Mutations in a minibinder against glutamyl-tRNA(Gln) amidotransferase subunit E

The target was glutamyl-tRNA(Gln) amidotransferase subunit E from Acidobacteriota.

Target sequence: MTDATLPARLNTDIATAMRARDQETLDALRMLKTALTNKRVELTRDLDDLEALQVVTALVKQRRDSVSQFAAAGRQELADKEQREAGILERYLPAALDAAALAALIDEAVRESGATSARDMGKVMKALMPRLAGQVVDGKAVNEQVKARLGAG

Starting minibinder sequence: SVYVENMDALAVTITDKNGKQGLLMLDVETHKVYMGSNAIEDEDLAVEVEMKFFKIWELAAEGSPESKKEARKELEELERLLRKNGFKMTAEEL

Here is the predicted structure of the unmutated complex.
């Protein structure tokens, strides 16, 4: 994650949306702030990163469910609104590990596993998984980069 | 049910006997996989869980009805693995 906590970033983004008079963004971000506050009250302590992530993911799910429901009912304008709100909230989900950092972890996993060919994909993945703990990764990038390194064997 | 049929986005919560939680998340559309299995102190088990969860994402991302059926089957196997080792698992479609 970045240096800023999710609540601090959220407060900044709310202020920005207020200055821009971006009501749609404001509505989505206030919904998130309310959900985070409710969880904090329930726990009677500040949320840790995992708990905050769970709150964000639940709200994104609610928006995606609403998109499906409105689209099925022929209410496309409402479905589009929910999709835009989901997009706003998705910005608070953590970003995937950047390509250079991922490449470094994969290189270490290939070296440690002793892998030399595509047949060794499973060995590389097994060595890689502990290095990905606590990270968000692009699964397609993982598979492509591991495969590229093993294809020379 | 409808939840089981749609494997496009999933959050899995793992809870140990003391209430310590870990979170695994996948999203087929964005390709994101999150493997925060901090509740599992046994390193070999944690790796096995992470490998299964990544496999679930791969199968779901492949997208065929057959691959999605296999993804659901692997999710059930993940639950059995965790339960056998003293963890509770919940899964929610995102």
């Amino acid at each position: 994650m970045t240096d800023a906590t999710l609540p601090a970033r959220l407060n900044t983004d709310i202020a920005t949306a207020m200055r821009a008079r971006d009501q749609e963004t404001l509505d989505a971000l206030r919904m998130l702030k309310t959900a985070l506050t409710n969880k904090r009250v329930e726990l009677t302590r500040d949320l840790d990163d995992l708990e905050a992530l769970q709150v964000v993911t639940a709200l994104v799910k609610q928006r995606r469910d609403s998109v499906s429901q409105f689209a099925a009912a022929g209410r496309q304008e409402l479905a589009d609104k929910e999709q835009r709100e989901a997009g706003i909230l998705e910005r608070y989900l953590p970003a995937a590990l950047d390509a250079a950092a991922l490449a470094a972890l994969i290189d270490e996993a290939v070296r440690e596993s002793g892998a030399t060919s595509a047949r060794d994909m499973g060995k590389v993945m097994k060595a890689l998984m502990p290095r990905l703990a606590g990270q968000v990764v692009d699964g397609k990038a993982v598979n492509e980069q591991v495969k590229a390194r093993l294809g020379a064997g | 049910s409808v939840y089981v049929e749609n494997m496009d986005a999933l959050a899995v919560t793992i809870t140990d006997k003391n209430g310590k939680q870990g979170l695994l998340m996948l999203d087929v559309e964005t390709h994101k996989v999150y493997m925060g299995s901090n509740a599992i102190e046994d390193e070999d088990l944690a790796v096995e869980v992470e490998m299964k969860f990544f496999k679930i994402w791969e199968l779901a991302a492949e997208g065929s009805p057959e691959s999605k059926k296999e993804a659901r089957k692997e999710l059930e196997e993940l639950e059995r693995l965790l339960r056998k080792n003293g963890f509770k698992m919940t899964a929610e479609e995102l």

All structures and binding effects described here came from calculation rather than experiment.

1. V47T, in the binder's first helix, was predicted to be beneficial relative to the starting design. Valine had rested against target P130; threonine kept that contact and also reached target K126. A similarly sized but more polar side chain may suit a site beside a lysine. Elsewhere, binder A11 met target Q54, and binder E29 approached the like-charged target D65. This variant became the current lead.

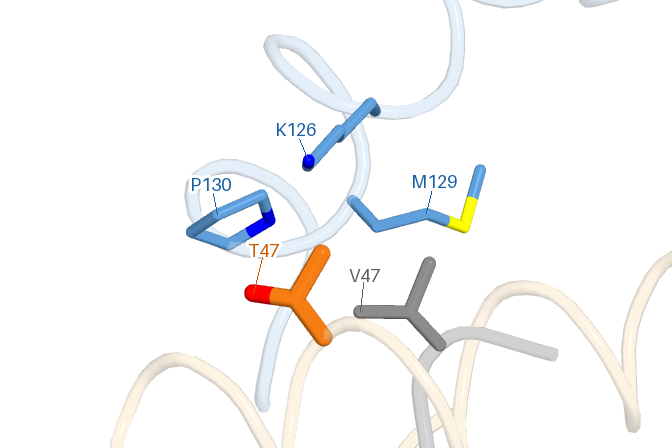
V47T beside target K126, M129 and P130, with the old side chain in gray, the new one in orange and target residues in blue. The close-ups each come from a single predicted structure, whose polar contacts are dashed; the description keeps to bonds found in a majority of the models.

2. With F54H, in the same helix, predicted binding was much weaker than for the current lead. Phenylalanine had nestled among target M125, M129, G139, V142 and N143, whereas histidine only touched M125 and hydrogen-bonded to N143. The smaller, polar ring probably filled this largely hydrophobic site poorly, and F54 was retained.

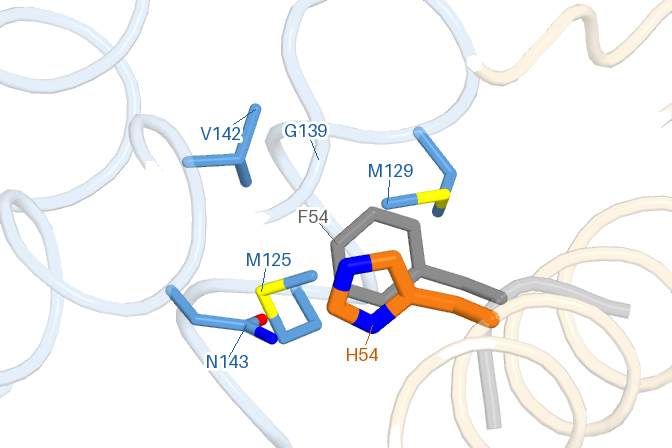
F54H with target M125, M129, G139, V142 and N143.

3. The first-helix pair T47I and E58R was strongly disfavored by the calculation. Binder T47 had contacted target K126 and P130, and binder E58 had hydrogen-bonded to target N143. Neither replacement engaged the target consistently, and the binder shifted, its E50 losing contact with target M129. The effects of the lost hydroxyl and the reversed charge could not be separated, and both mutations were dropped.

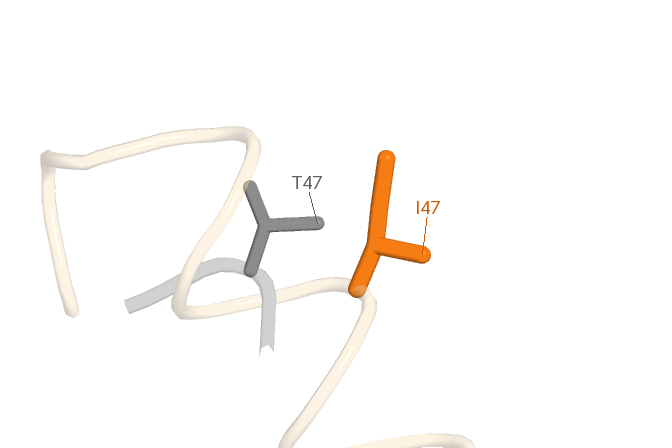
T47I, with the old binder superimposed on the new pose and no target residue near enough to draw.

4. L94Y, at the binder's C-terminus, was predicted to be neutral. Leucine had touched target A58; tyrosine instead lay against target T57 and R64, with a backbone hydrogen bond to the latter. These gains may have been offset as binder A9 lost contact with target K61, and binder A11 and L23 with target Q54. The current lead kept L94.

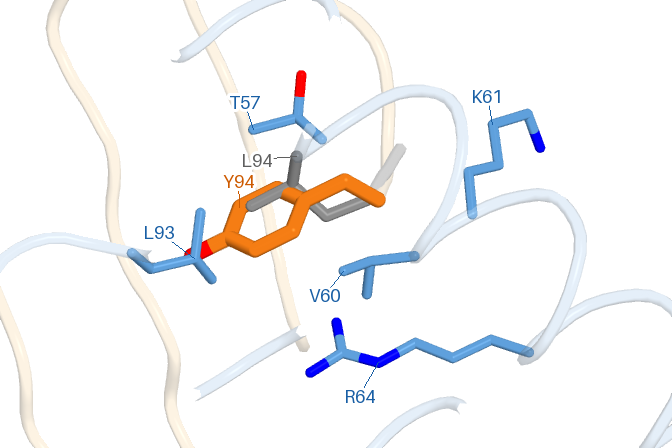
L94Y near target T57, K61 and R64, with the old binder superimposed on the new pose.

5. Combining E29Y, in a loop, with V33Y, in the third strand, was expected to reduce affinity greatly. Binder Y29 removed the charge near target D65 but found no lasting partner. Binder Y33 preserved valine's backbone hydrogen bond to target V137 and added packing against it. Neither local change explained the result, although binder A9 and A11 lost their contacts and binder M35 lost its backbone bond to target Q135. The pair was discarded.

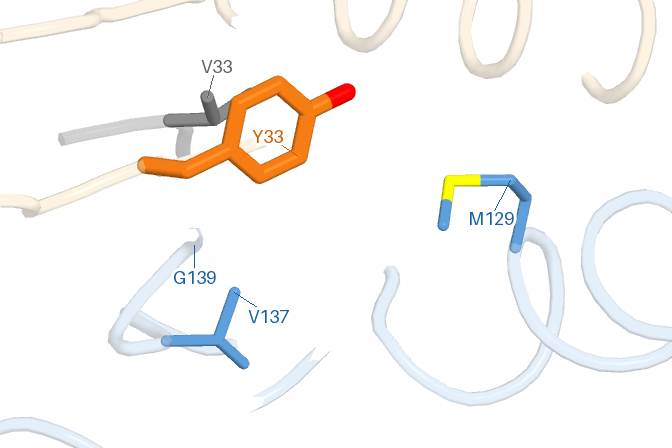
V33Y with target M129, V137 and G139.

6. Y34K in the third strand, together with the terminal L94N, sharply reduced predicted binding. Binder Y34 had lain across target L53, G134, Q135 and V136, and binder L94 against target A58. The variant could not be placed reliably, so its contacts were unknown. Losing the aromatic ring was a plausible cause, but a contribution from L94N could not be excluded. Neither was kept.

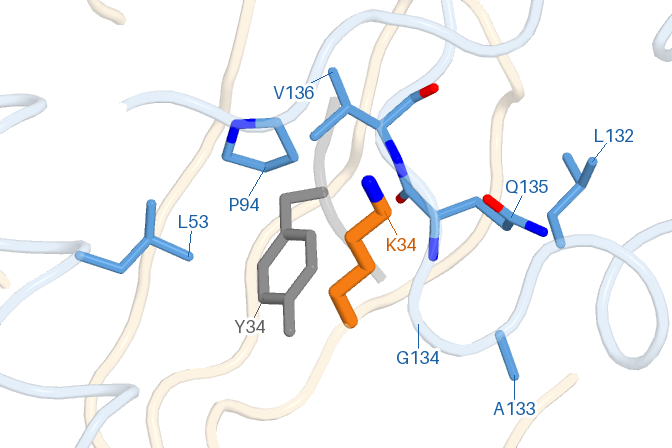
Y34K near target L53, G134, Q135 and V136, with the variant superimposed on the earlier design's pose.

7. A11F, in the first strand, and L94F were jointly predicted to be deleterious. Binder A11 had touched only target Q54, while F11 also reached target L53 and T57; binder F94 exchanged target A58 for T57 and K61. Existing contacts disappeared, including that of binder M25 with target L53. The rings may have displaced their neighbors, and the current lead stood.

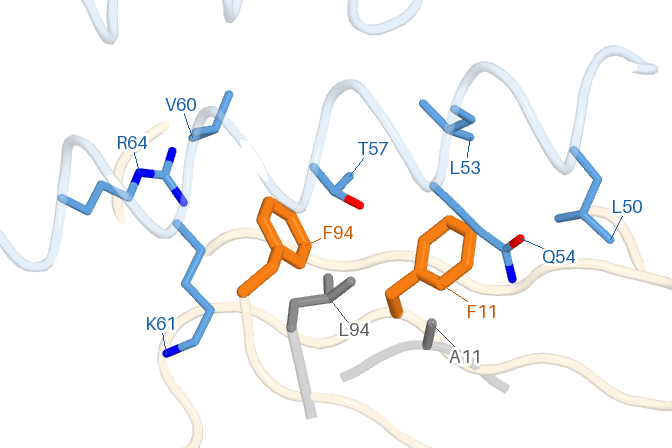
A11F and L94F with target L53, Q54, T57 and K61.

8. Predicted binding was essentially unchanged by Y3H, in a loop, combined with H31G, in the third strand. Binder position 3 had no persistent target contact in either form. Glycine gave up histidine's packing against target K140 but maintained the backbone hydrogen bond to target G139, suggesting that the side chain was dispensable. The mutations were not carried forward.

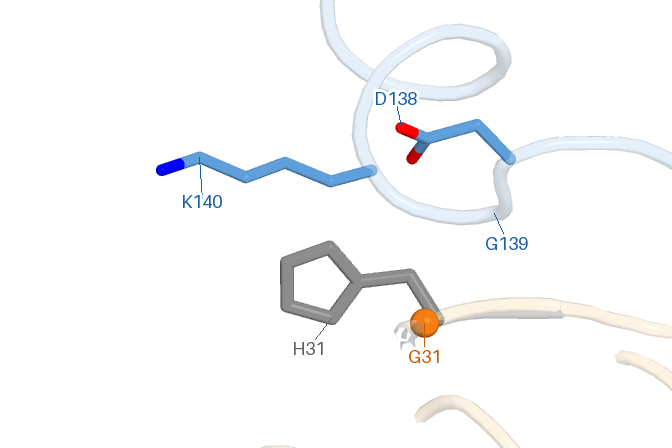
H31G with target D138, G139 and K140.

9. H31L was disfavored by the calculation. Like histidine, leucine bonded through its backbone to target G139 and leaned on target K140, so the contacts offered no explanation. Since glycine had been tolerated, the penalty probably arose from introducing leucine rather than from losing histidine. H31 stayed.

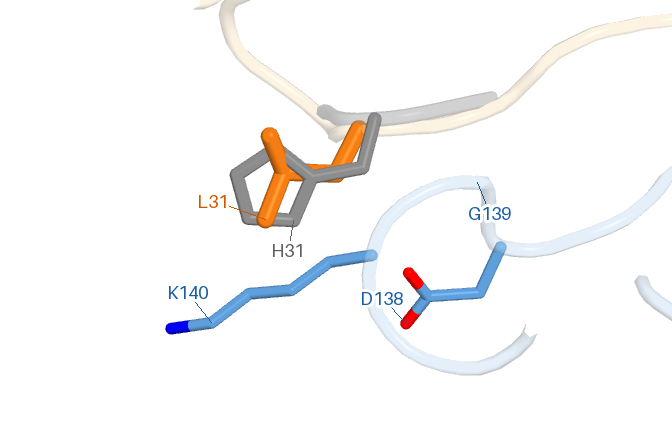
H31L with target D138, G139 and K140.

10. E92L, in the fourth strand, was expected to reduce affinity. Glutamate had hydrogen-bonded to target Q54, which leucine only grazed. A hydrocarbon side chain cannot make that bond, and a new contact between binder M35 and target L132 apparently did not compensate. E92 was retained.

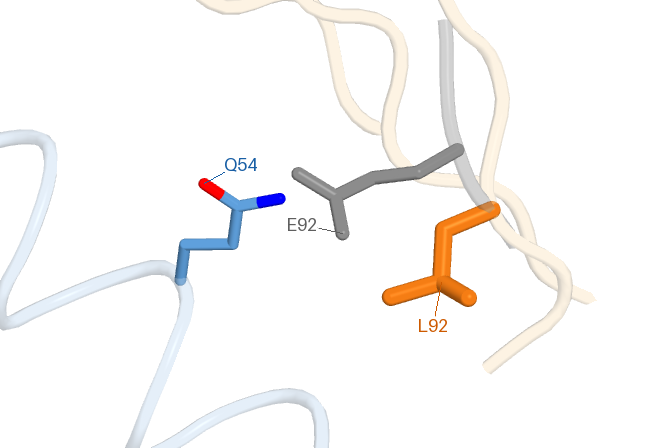
E92L with target Q54.

11. For L23W and K32Y, in the second and third strands, predicted binding was weaker. Binder L23 had touched target L50 and Q54, but tryptophan held only L50. Binder Y32 kept lysine's contact with target V136 and added a hydrogen bond to the backbone of target P94. Binder E29 also gained a salt bridge to target R64, while binder M35 lost its bond to target Q135. The new polar contacts were seemingly insufficient, and the pair was dropped with neither mutation singled out.

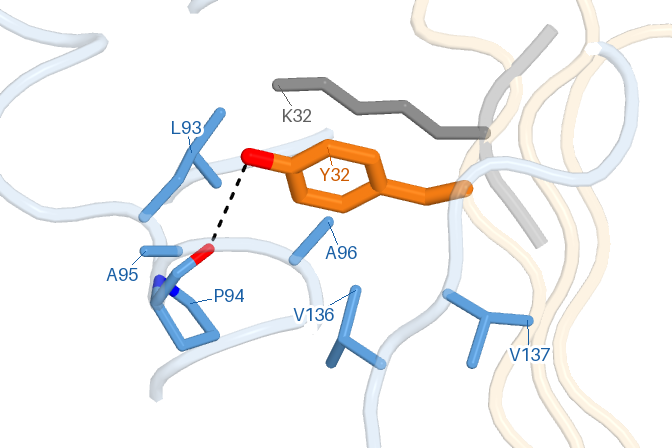
K32Y with target P94, V136 and V137.

12. Q21R and Y34F, in the second and third strands, were together expected to enhance affinity. Glutamine had merely brushed target D48, L50 and E51; arginine formed salt bridges with D48 and E51 and packed against the latter. Binder F34 reproduced tyrosine's contacts with target L53, G134, Q135 and V136. Charge complementarity was the likelier explanation, though neither mutation was tested alone. This variant became the current lead.

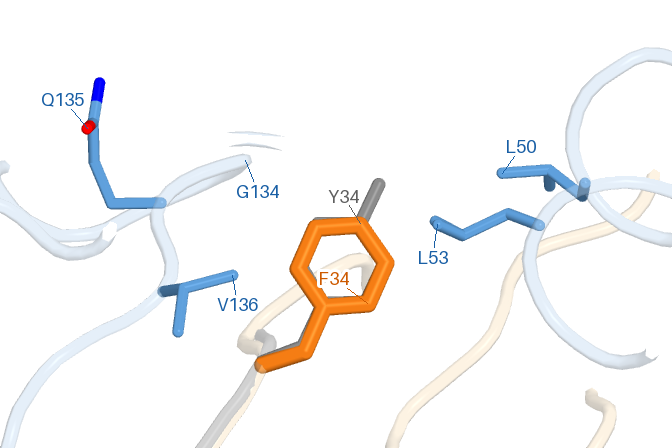
Y34F with target L50, L53, G134, Q135 and V136.

13. E50M, in the first helix, was predicted to be neutral against the current lead. Methionine preserved glutamate's contact with target M129 and extended to target A133. The added nonpolar contact apparently mattered little, and the mutation was not adopted.

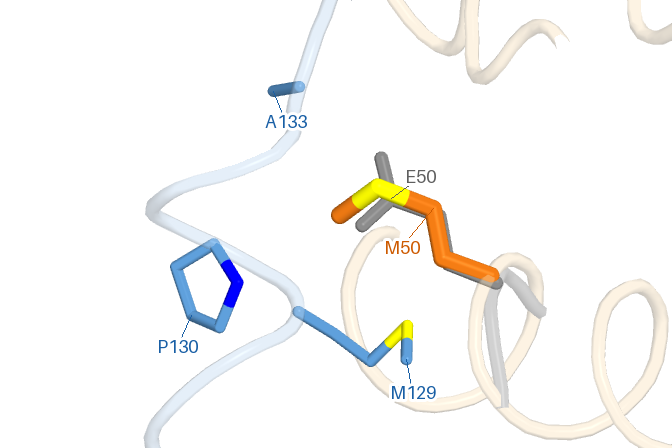
E50M with target M129, P130 and A133.

14. W57Y, further along that helix, left predicted binding about the same. Tryptophan had covered target G139 and K140; tyrosine touched G139 and hydrogen-bonded to the K140 backbone, perhaps an even exchange. Binder F34 gained contact with target L50, and binder M35 lost its bond to target Q135, suggesting that this bond was not essential. W57 remained.

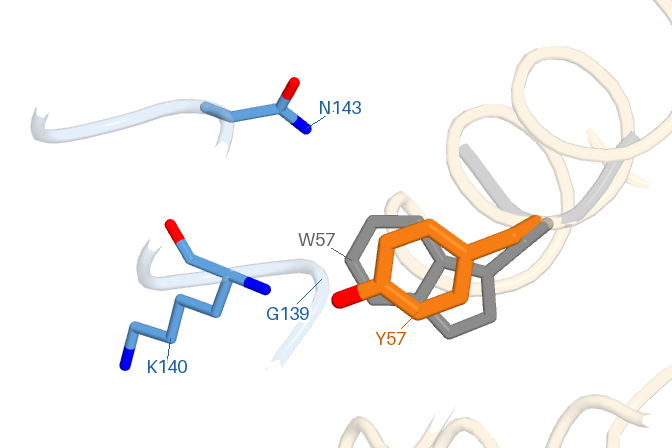
W57Y with target G139, K140 and N143.

15. The loop mutation N6D was neither favored nor disfavored by the calculation. Neither residue maintained contact with the target, consistent with a charge added outside the interface. The current lead was kept.

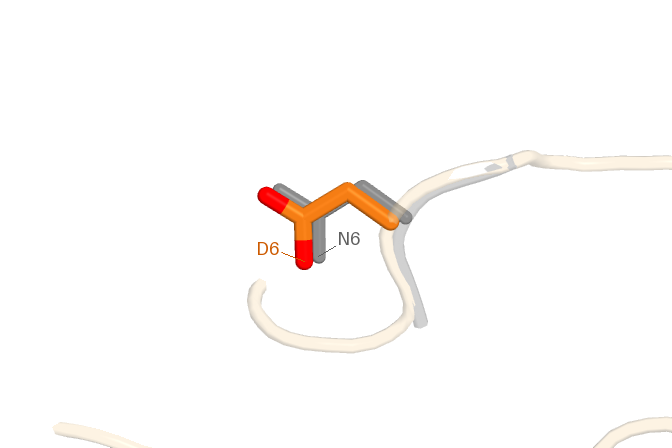
N6D, with no target residue near enough to draw.

The best design overall was variant 12, carrying V47T, Q21R and Y34F. Its interface was modelled with confidence, and its predicted binding was much stronger than that of the starting design.

Final sequence: SVYVENMDALAVTITDKNGKRGLLMLDVETHKVFMGSNAIEDEDLATEVEMKFFKIWELAAEGSPESKKEARKELEELERLLRKNGFKMTAEEL

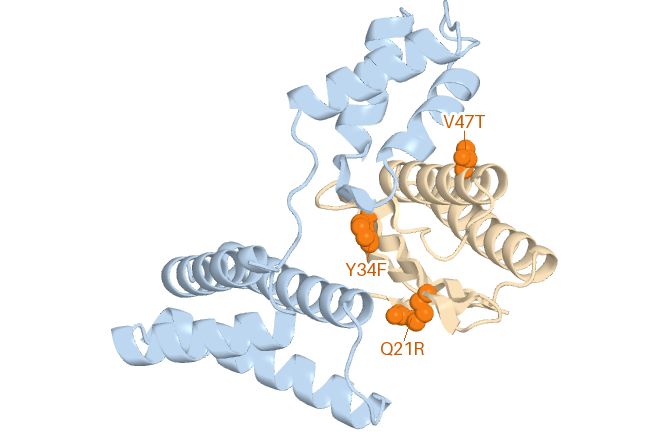
The final complex, with the target in pale blue, the binder in pale orange and the side chains changed by Q21R, Y34F and V47T as orange spheres.

The predictions favored a binder whose third strand paired with the target backbone, through binder positions 31, 33 and 35 and target G139, V137 and G134. Around this pairing they favored nonpolar packing, with phenylalanine at binder position 54 against target M125, M129 and V142, and probably an aromatic ring at binder position 34. The preferred polar residues on the binder were threonine at 47 near target P130, glutamate at 92 for target Q54 and, alongside F34, arginine at 21 facing target D48 and E51. Binder positions 3, 6, 50 and 57 tolerated the replacements tried.

The calculation disfavored histidine at binder position 54 and leucine at 31 or 92. It also disfavored the pairs T47I with E58R and Y34K with L94N, and every double mutation that introduced aromatic rings at both sites. Extra bulk and extra contacts did not by themselves improve predicted binding.